# Shaping a minibinder for a DUF2795 domain-containing protein

The binder covers a largely nonpolar surface on its target, a DUF2795 domain-containing protein. A helix near the end of the target chain displays aromatic side chains, a methionine and an aspartate, and a neighboring loop adds a proline and an asparagine.

Target sequence: MTITLDRKSPESATPPGFRRCLDMSVADLETCLDGISYPASKHDLVCQARRNEAKPDVLAFLHLLPENKYPQFHDIAFMAWSFLLV

The 73-residue minibinder meets this surface mainly through its second and third helices.

Starting binder sequence: SPKKYLAIYLYLLIKEKIKEQNVFDKSIEAMLDFAALILLRIAERPSISAKKIISIAKKWYFFLLRKVKEKKN

Predicted starting complex, target first:
Amino acid sequence: MTITLDRKSPESATPPGFRRCLDMSVADLETCLDGISYPASKHDLVCQARRNEAKPDVLAFLHLLPENKYPQFHDIAFMAWSFLLV
Amino acid sequence: SPKKYLAIYLYLLIKEKIKEQNVFDKSIEAMLDFAALILLRIAERPSISAKKIISIAKKWYFFLLRKVKEKKN
Repeated sequence: MTITLDRKSPESATPPGFRRCLDMSVADLETCLDGISYPASKHDLVCQARRNEAKPDVLAFLHLLPENKYPQFHDIAFMAWSFLLV
Repeated sequence: SPKKYLAIYLYLLIKEKIKEQNVFDKSIEAMLDFAALILLRIAERPSISAKKIISIAKKWYFFLLRKVKEKKN
């Protein structure tokens, strides 16, 4: 029972992309914000993503955003791109 | 590490240049904090070059400068 958990998957010994903590892409983010009106607040972004049934990792990213007015998707895409580099 | 010190230097330079615009509020400060996080974590990556760190810092500087100019208007 418990001993089996120590088999932390030998096949996954090679990290798949150590710098990626979230399972999302900028394209996922764009899709999840479809229908939003700009400028958009952080709250507006989260609400729209929820309406579009965004994956949990997309919502987690949006909650990490600074409180700000986002005038266009390009600004959010830049921040997502930067974040996904780490 | 040299790359970590480079990232810190670039962050502080960006912060100084943004503060010179005389529009520095909680919103801009939060964006700077996010930029600092990005630069420090990128600098920790073994494969990242100093040139790439500078390039990312430059993109962040112009992004933040645009944000500041939007607030002046």

All structures here are computed, so every effect on binding is a prediction rather than a measurement. Each design is made from, and compared with, the baseline, meaning the best design so far. Substitutions always refer to the binder.

## Along the target helix

Problem 1. Binder Leu37, in helix 2, has no consistent contact with the target. What does L37M do?

Solution. Predicted affinity rises, and L37M enters the baseline. Met37 rests against target Phe83, probably because its longer, unbranched side chain reaches a ring that leucine cannot.

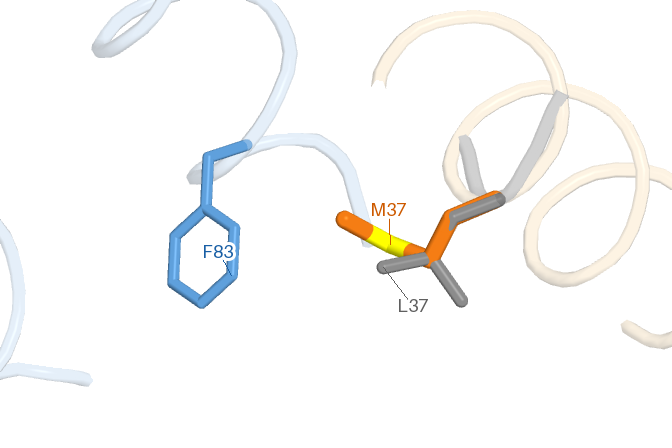
L37M beside target Phe83, with the old side chain in gray, the new one in orange and the target in blue. In every panel, a dashed line is a polar contact in that particular model; only those that persist from model to model count as bonds in the text.

Problem 2. Binder Ala30 grazes target Pro66, and Leu40 has no regular partner. In helix 3, Phe63 lies against target Asp75, Phe78 and Met79, while Arg66 forms a salt bridge with Asp75. How does A30S/L40F/F63S/R66K fare?

Solution. Predicted affinity falls sharply, and the baseline stands. The binder cannot be placed reliably on the target. Losing the Phe63 ring is a plausible cause, though the substitutions are not separated here.

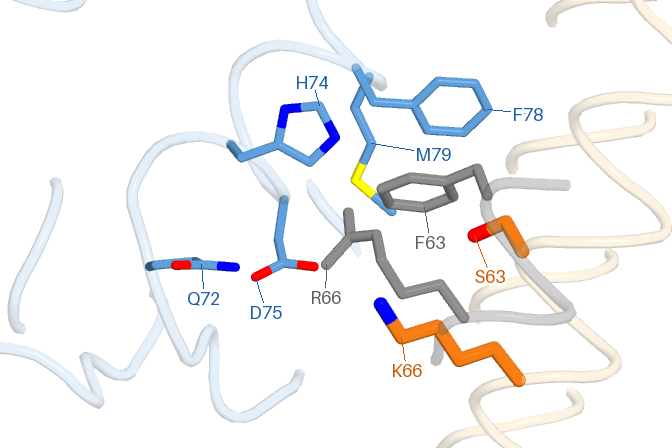
F63S and R66K near target Asp75, Phe78 and Met79.

Problem 3. Binder Arg66 pairs with the negatively charged target Asp75. What follows when R66E reverses its charge?

Solution. Predicted affinity falls, so arginine stays. Glu66 finds no lasting partner and the binder shifts, parting its Met31 from target Pro66 and Met79, and its Phe63 from Met79. Trading attraction to Asp75 for repulsion may drive the shift.

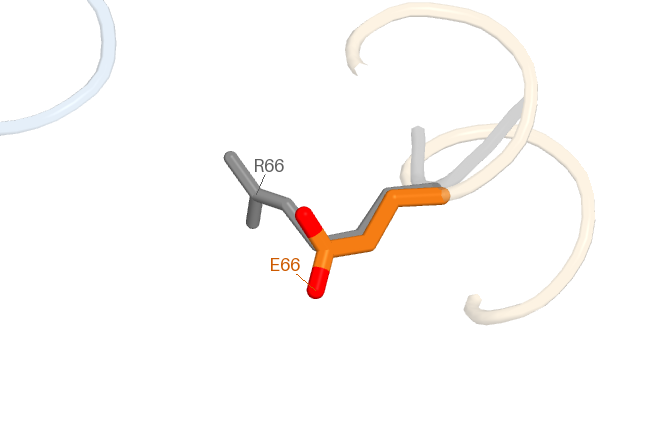
R66E, with no target residue close enough to be drawn.

## Helix 2, from the target's chain end to its loop

Problem 4. In the current baseline, binder Ile42 only brushes Val86, the target's last residue. What is the effect of removing its side chain with I42G?

Solution. Predicted affinity rises greatly, and I42G joins L37M in the baseline. Gly42 itself still only brushes Val86, but other contacts change. Binder Phe34 reaches target Leu65, Lys52 meets target Leu85, and Arg45 hydrogen-bonds to the Val86 backbone, while Met31 leaves target Pro66 and Phe63 leaves target Met79. Glycine usually destabilizes a helix, but here the freed space may let the binder settle more favorably.

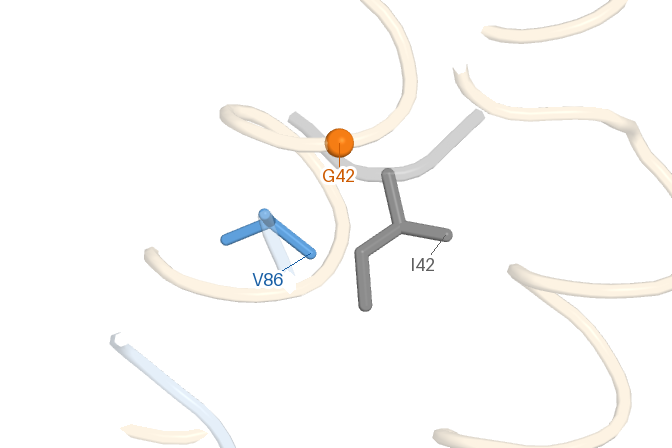
I42G beside target Val86.

Problem 5. Binder Ala30 now sits against Pro66 in the target loop. Does adding a hydroxyl with A30S matter?

Solution. Predicted affinity is about the same, and the substitution is not adopted. Ser30 keeps the Pro66 contact and hydrogen-bonds to target Asn68. That bond may merely repay the cost of taking both polar groups away from water.

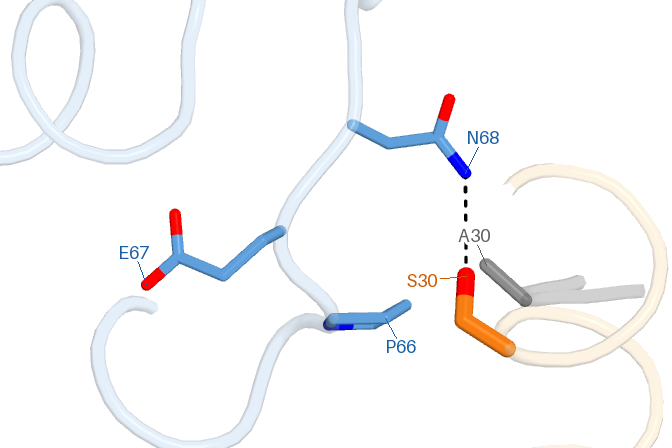
A30S with target Pro66, Glu67 and Asn68.

Problem 6. Binder Arg41 leans on target Phe83 and Val86. How does the uncharged R41L compare?

Solution. Predicted affinity holds level, and Arg41 remains. Leucine touches the same partners, suggesting that arginine serves here mainly through its hydrocarbon stem. Elsewhere, binder Phe34 loses target Leu65, and binder Arg45 approaches the like-charged target Arg19.

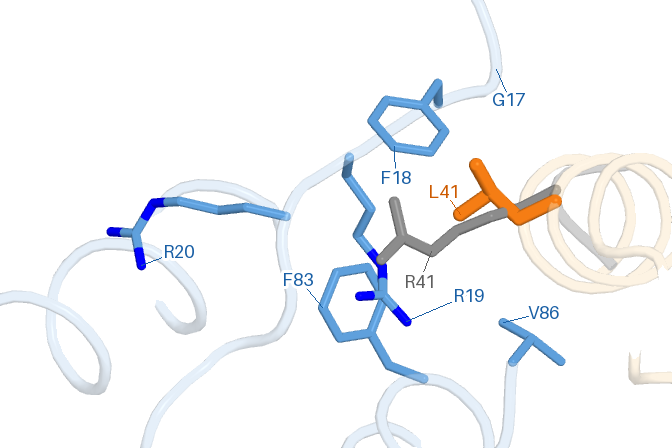
R41L near target Arg19, Phe83 and Val86.

## Around target Phe78, Met79 and Phe83

Problem 7. Binder Phe34 contacts target Leu65, Pro66 and Met79, and Arg41 contacts Phe83 and Val86. Binder Arg45 bonds to the Val86 backbone, and Lys59 lies along target Phe78 and Trp81. What comes of F34R/R41K/R45A/K59Q?

Solution. There is a large fall in predicted affinity, and nothing is carried forward. No dependable bound arrangement emerges. Putting a charge into the nonpolar site of Phe34 is a likely problem, although the other substitutions may contribute.

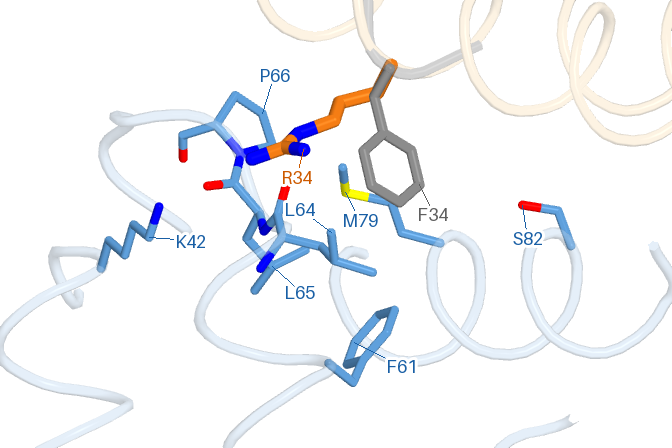
F34R among target Phe61, Leu64, Leu65, Pro66 and Met79.

Problem 8. Binder Ser27 hydrogen-bonds to target Asn68, and Met37 touches Phe83. Binder Trp60 covers target Phe78, Met79 and Ser82, while Phe63 meets Asp75 and Phe78. What does S27A/M37V/W60S/F63A do?

Solution. Predicted affinity falls steeply, leaving the baseline as it is. The binder's position becomes uncertain. Every substitution shrinks a contacting side chain, and losing the aromatic rings together probably removes much of the surface that helix 3 buries.

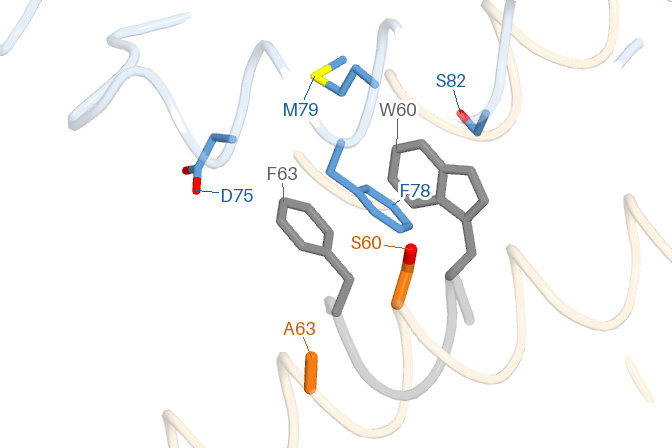
W60S and F63A with target Asp75, Phe78, Met79 and Ser82.

Problem 9. Besides covering target Phe78, Met79 and Ser82, binder Trp60 hydrogen-bonds to that serine. What happens with W60V alone?

Solution. Predicted affinity falls a long way, so Trp60 is retained. Val60 reaches only Phe78. Binder Phe34 gains target Phe83 and Lys52 bonds to the backbone of target Leu85, but these do not compensate. Tryptophan seems to suit the site by combining a broad nonpolar face with a hydrogen-bond donor.

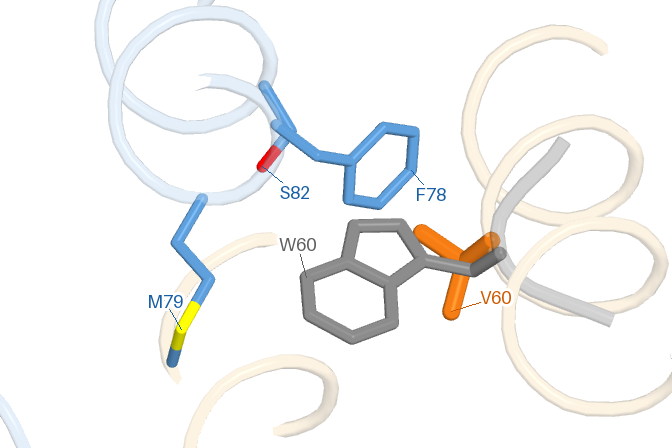
W60V facing target Phe78, Met79 and Ser82.

Problem 10. Binder Arg41 still rests on target Phe83 and Val86. Does R41I, which branches close to the backbone, make a difference?

Solution. Predicted affinity hardly moves, and the baseline keeps arginine. Ile41 holds Val86 and touches target Arg19 in place of Phe83. As with leucine, a nonpolar contact appears sufficient.

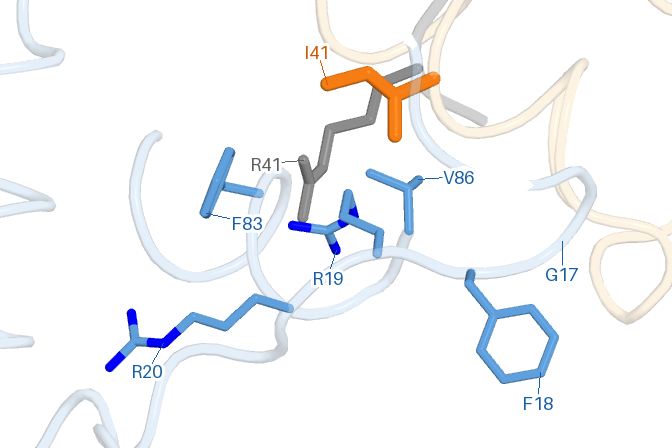
R41I near target Arg19, Phe83 and Val86.

Problem 11. In helix 2, Met31 touches target Tyr70 and Met79, and Ile38 touches Ser82, Phe83 and Val86. In helix 3, Lys59 meets target Phe78 and Trp81, and Phe63 meets Asp75 and Phe78. How does M31I/I38M/K59A/F63L perform?

Solution. Predicted affinity falls heavily, and the design is set aside. Its placement is too uncertain for contacts to explain the result. All the new residues are nonpolar, which suggests that size and shape matter as well as hydrophobicity.

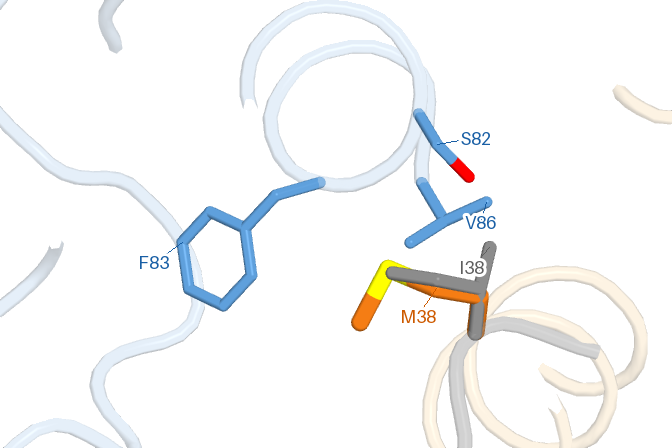
I38M with target Ser82, Phe83 and Val86.

## Helix 3 beside target Trp81 and Leu85

Problem 12. Binder Lys52 lies against target Leu85. What does the nonpolar substitution K52I bring?

Solution. Predicted affinity stays much the same, and Lys52 is kept. Ile52 has no persistent contact. Binder Ile48 gains target Val86, while Phe34 loses target Leu65 and Ser27 loses its backbone hydrogen bond to target Asn68. The lysine's contact appears dispensable.

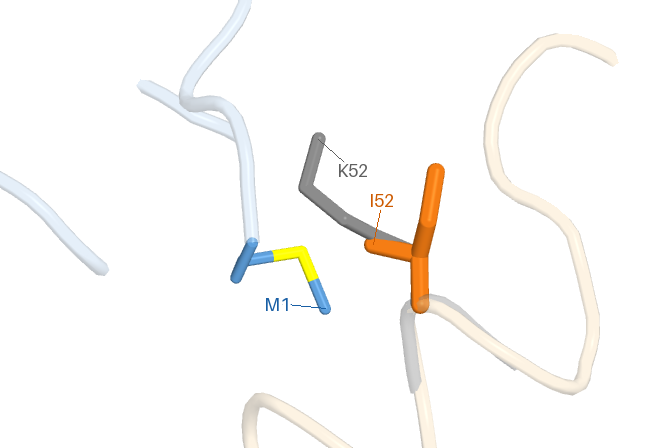
K52I with target Met1.

Problem 13. Binder Lys59 stretches along the rings of target Phe78 and Trp81. How does the shorter, acidic K59D fare?

Solution. Little changes in predicted affinity, so the baseline stands. Asp59 keeps Phe78 but not Trp81. Binder Met37 gains target Leu64 and Ile48 gains Val86, while the Ser27 backbone bond to Asn68 disappears. A positive charge seems unnecessary at position 59.

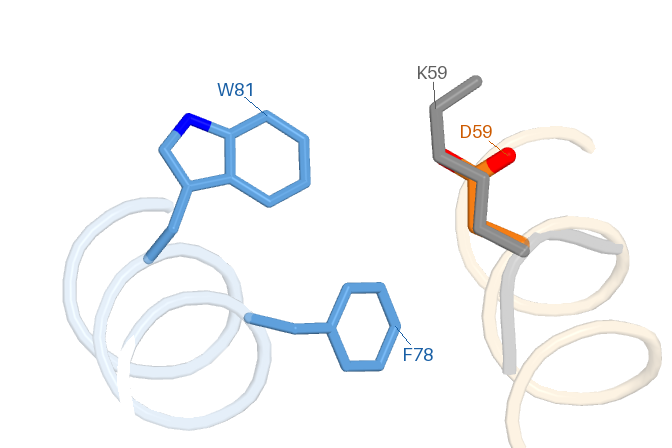
K59D beside target Phe78 and Trp81.

## The middle of helix 2

Problem 14. Binder Phe34 spans target Leu65 and Pro66 in the loop and Met79 in the helix. What is the result of F34L?

Solution. Predicted affinity falls, and phenylalanine stays. Leu34 keeps Pro66 and Met79 but exchanges Leu65 for target Phe83. Among other rearrangements, binder Arg41 loses Phe83 and Ser27 loses its backbone bond to Asn68. The larger, flat ring probably fills the space between loop and helix better.

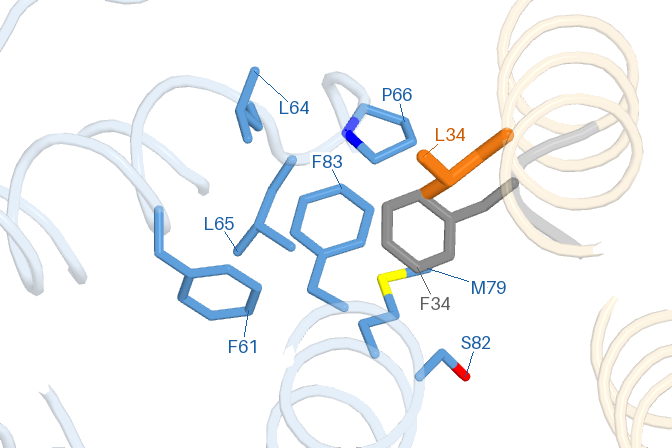
F34L among target Leu65, Pro66, Met79 and Phe83.

Problem 15. Binder Asn22, in a loop, and Lys72, in helix 3, have no regular target partners. Ala30 touches target Pro66, and Ile38 touches Ser82, Phe83 and Val86. What does N22G/A30S/I38V/K72L do?

Solution. Predicted affinity rises, and all four substitutions enter the baseline. Ser30 adds a hydrogen bond to target Asn68, Val38 keeps the partners of isoleucine, and binder Phe34 gains target Phe61 and Phe83. The smaller valine may let helix 2 sit closer, but no single substitution can be credited. A30S alone makes little difference, and contacts reveal no role for Gly22 or Leu72.

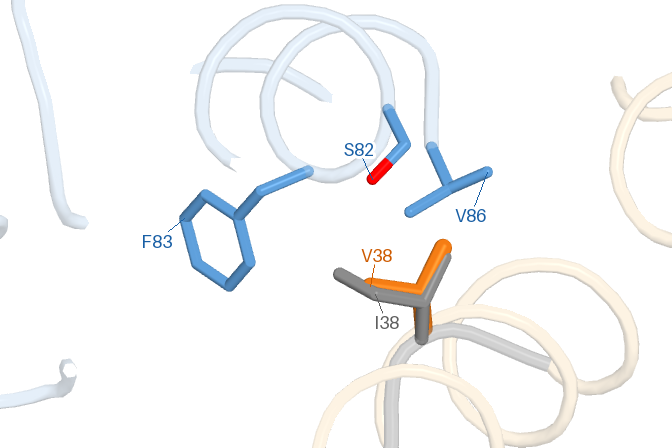
I38V with target Ser82, Phe83 and Val86.

## The rim of the interface

Problem 16. In this baseline, binder Arg66 no longer pairs with target Asp75 and only skims His74. What follows from R66Q?

Solution. Predicted affinity is essentially unchanged, and Arg66 remains. Gln66 makes no sustained contact, and with the salt bridge already absent there is presumably little to lose. R66E differs both in adding a negative charge and in starting from a baseline that has the bridge.

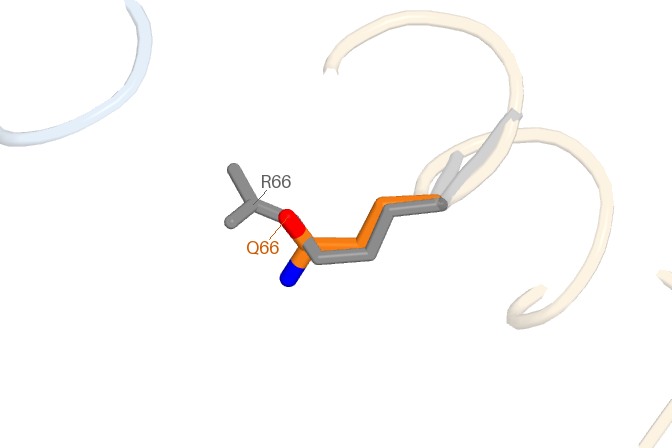
R66Q, with no target residue near enough to be drawn.

Problem 17. Binder Ile48, in the loop between helices 2 and 3, lightly touches target Leu85 and Val86. Does trimming it with I48V matter?

Solution. The design about matches the baseline in predicted affinity and is not adopted. Val48 makes the same glancing contacts, so the missing methyl group probably contributes little. Binder Arg41 and Lys52 gain hydrogen bonds to the backbones of target Arg20 and Leu85, respectively, without evident benefit.

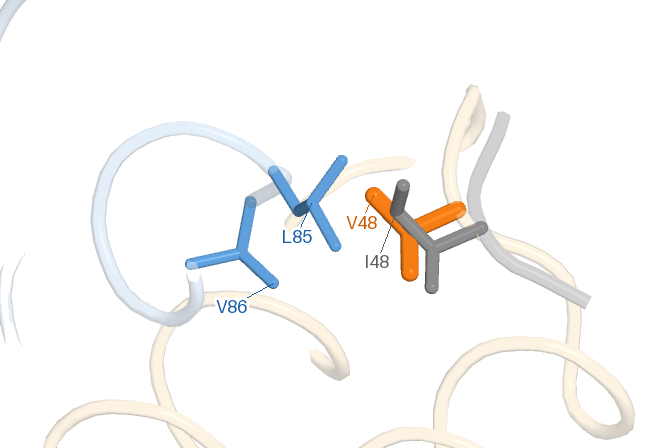
I48V near target Leu85 and Val86.

Problem 18. In the same loop, binder Arg45 rests on target Val86, close to the positively charged target Arg20. What does R45V do?

Solution. Predicted affinity neither rises nor falls appreciably, and Arg45 stays. Val45 removes the like-charge pairing but only grazes Val86. Binder Ile48 moves against Val86, while Lys52 loses target Leu85. These gains and losses may cancel.

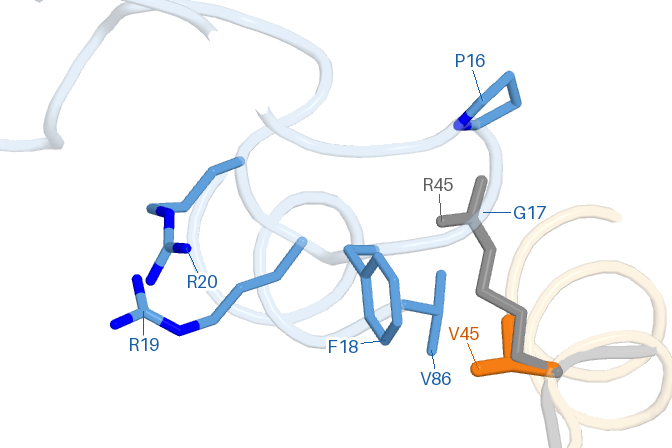
R45V near target Arg19, Arg20 and Val86.

## The whole interface

The best design overall is design 15, which carries N22G/A30S/L37M/I38V/I42G/K72L relative to the start. Its predicted affinity is far above that of the starting binder, and its interface is modelled with confidence.

Final binder sequence: SPKKYLAIYLYLLIKEKIKEQGVFDKSIESMLDFAAMVLLRGAERPSISAKKIISIAKKWYFFLLRKVKEKLN

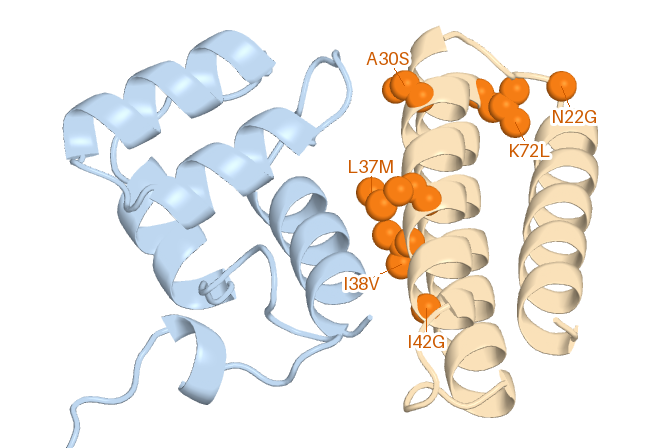
The final complex, with the target in pale blue, the binder in pale orange and the side chains that differ from the start as orange spheres.

The predictions favor an aromatic anchor on each contacting helix. Binder Phe34 fits among target Phe61, Leu64, Pro66, Met79 and Phe83, while Trp60 covers Phe78 and Met79 and hydrogen-bonds to Ser82. A smaller aliphatic residue at either position lowers predicted affinity. Binder Phe63 may matter too, since every design replacing it fares much worse, but it is never changed alone.

Along helix 2, the predictions favor methionine at 37 to reach target Phe83, and glycine over isoleucine at 42. Valine at 38 is favored as part of a combination. Polar contacts border this nonpolar center, with binder Ser27 and Ser30 bonding to target Asn68 and binder Lys67 forming a salt bridge with target Asp75. Binder positions 41, 45, 48, 52 and 59 tolerate the single substitutions tried.

The predictions argue against shrinking the aromatic anchors, placing an acid at binder position 66 near target Asp75 and, less certainly, burying a charge at position 34.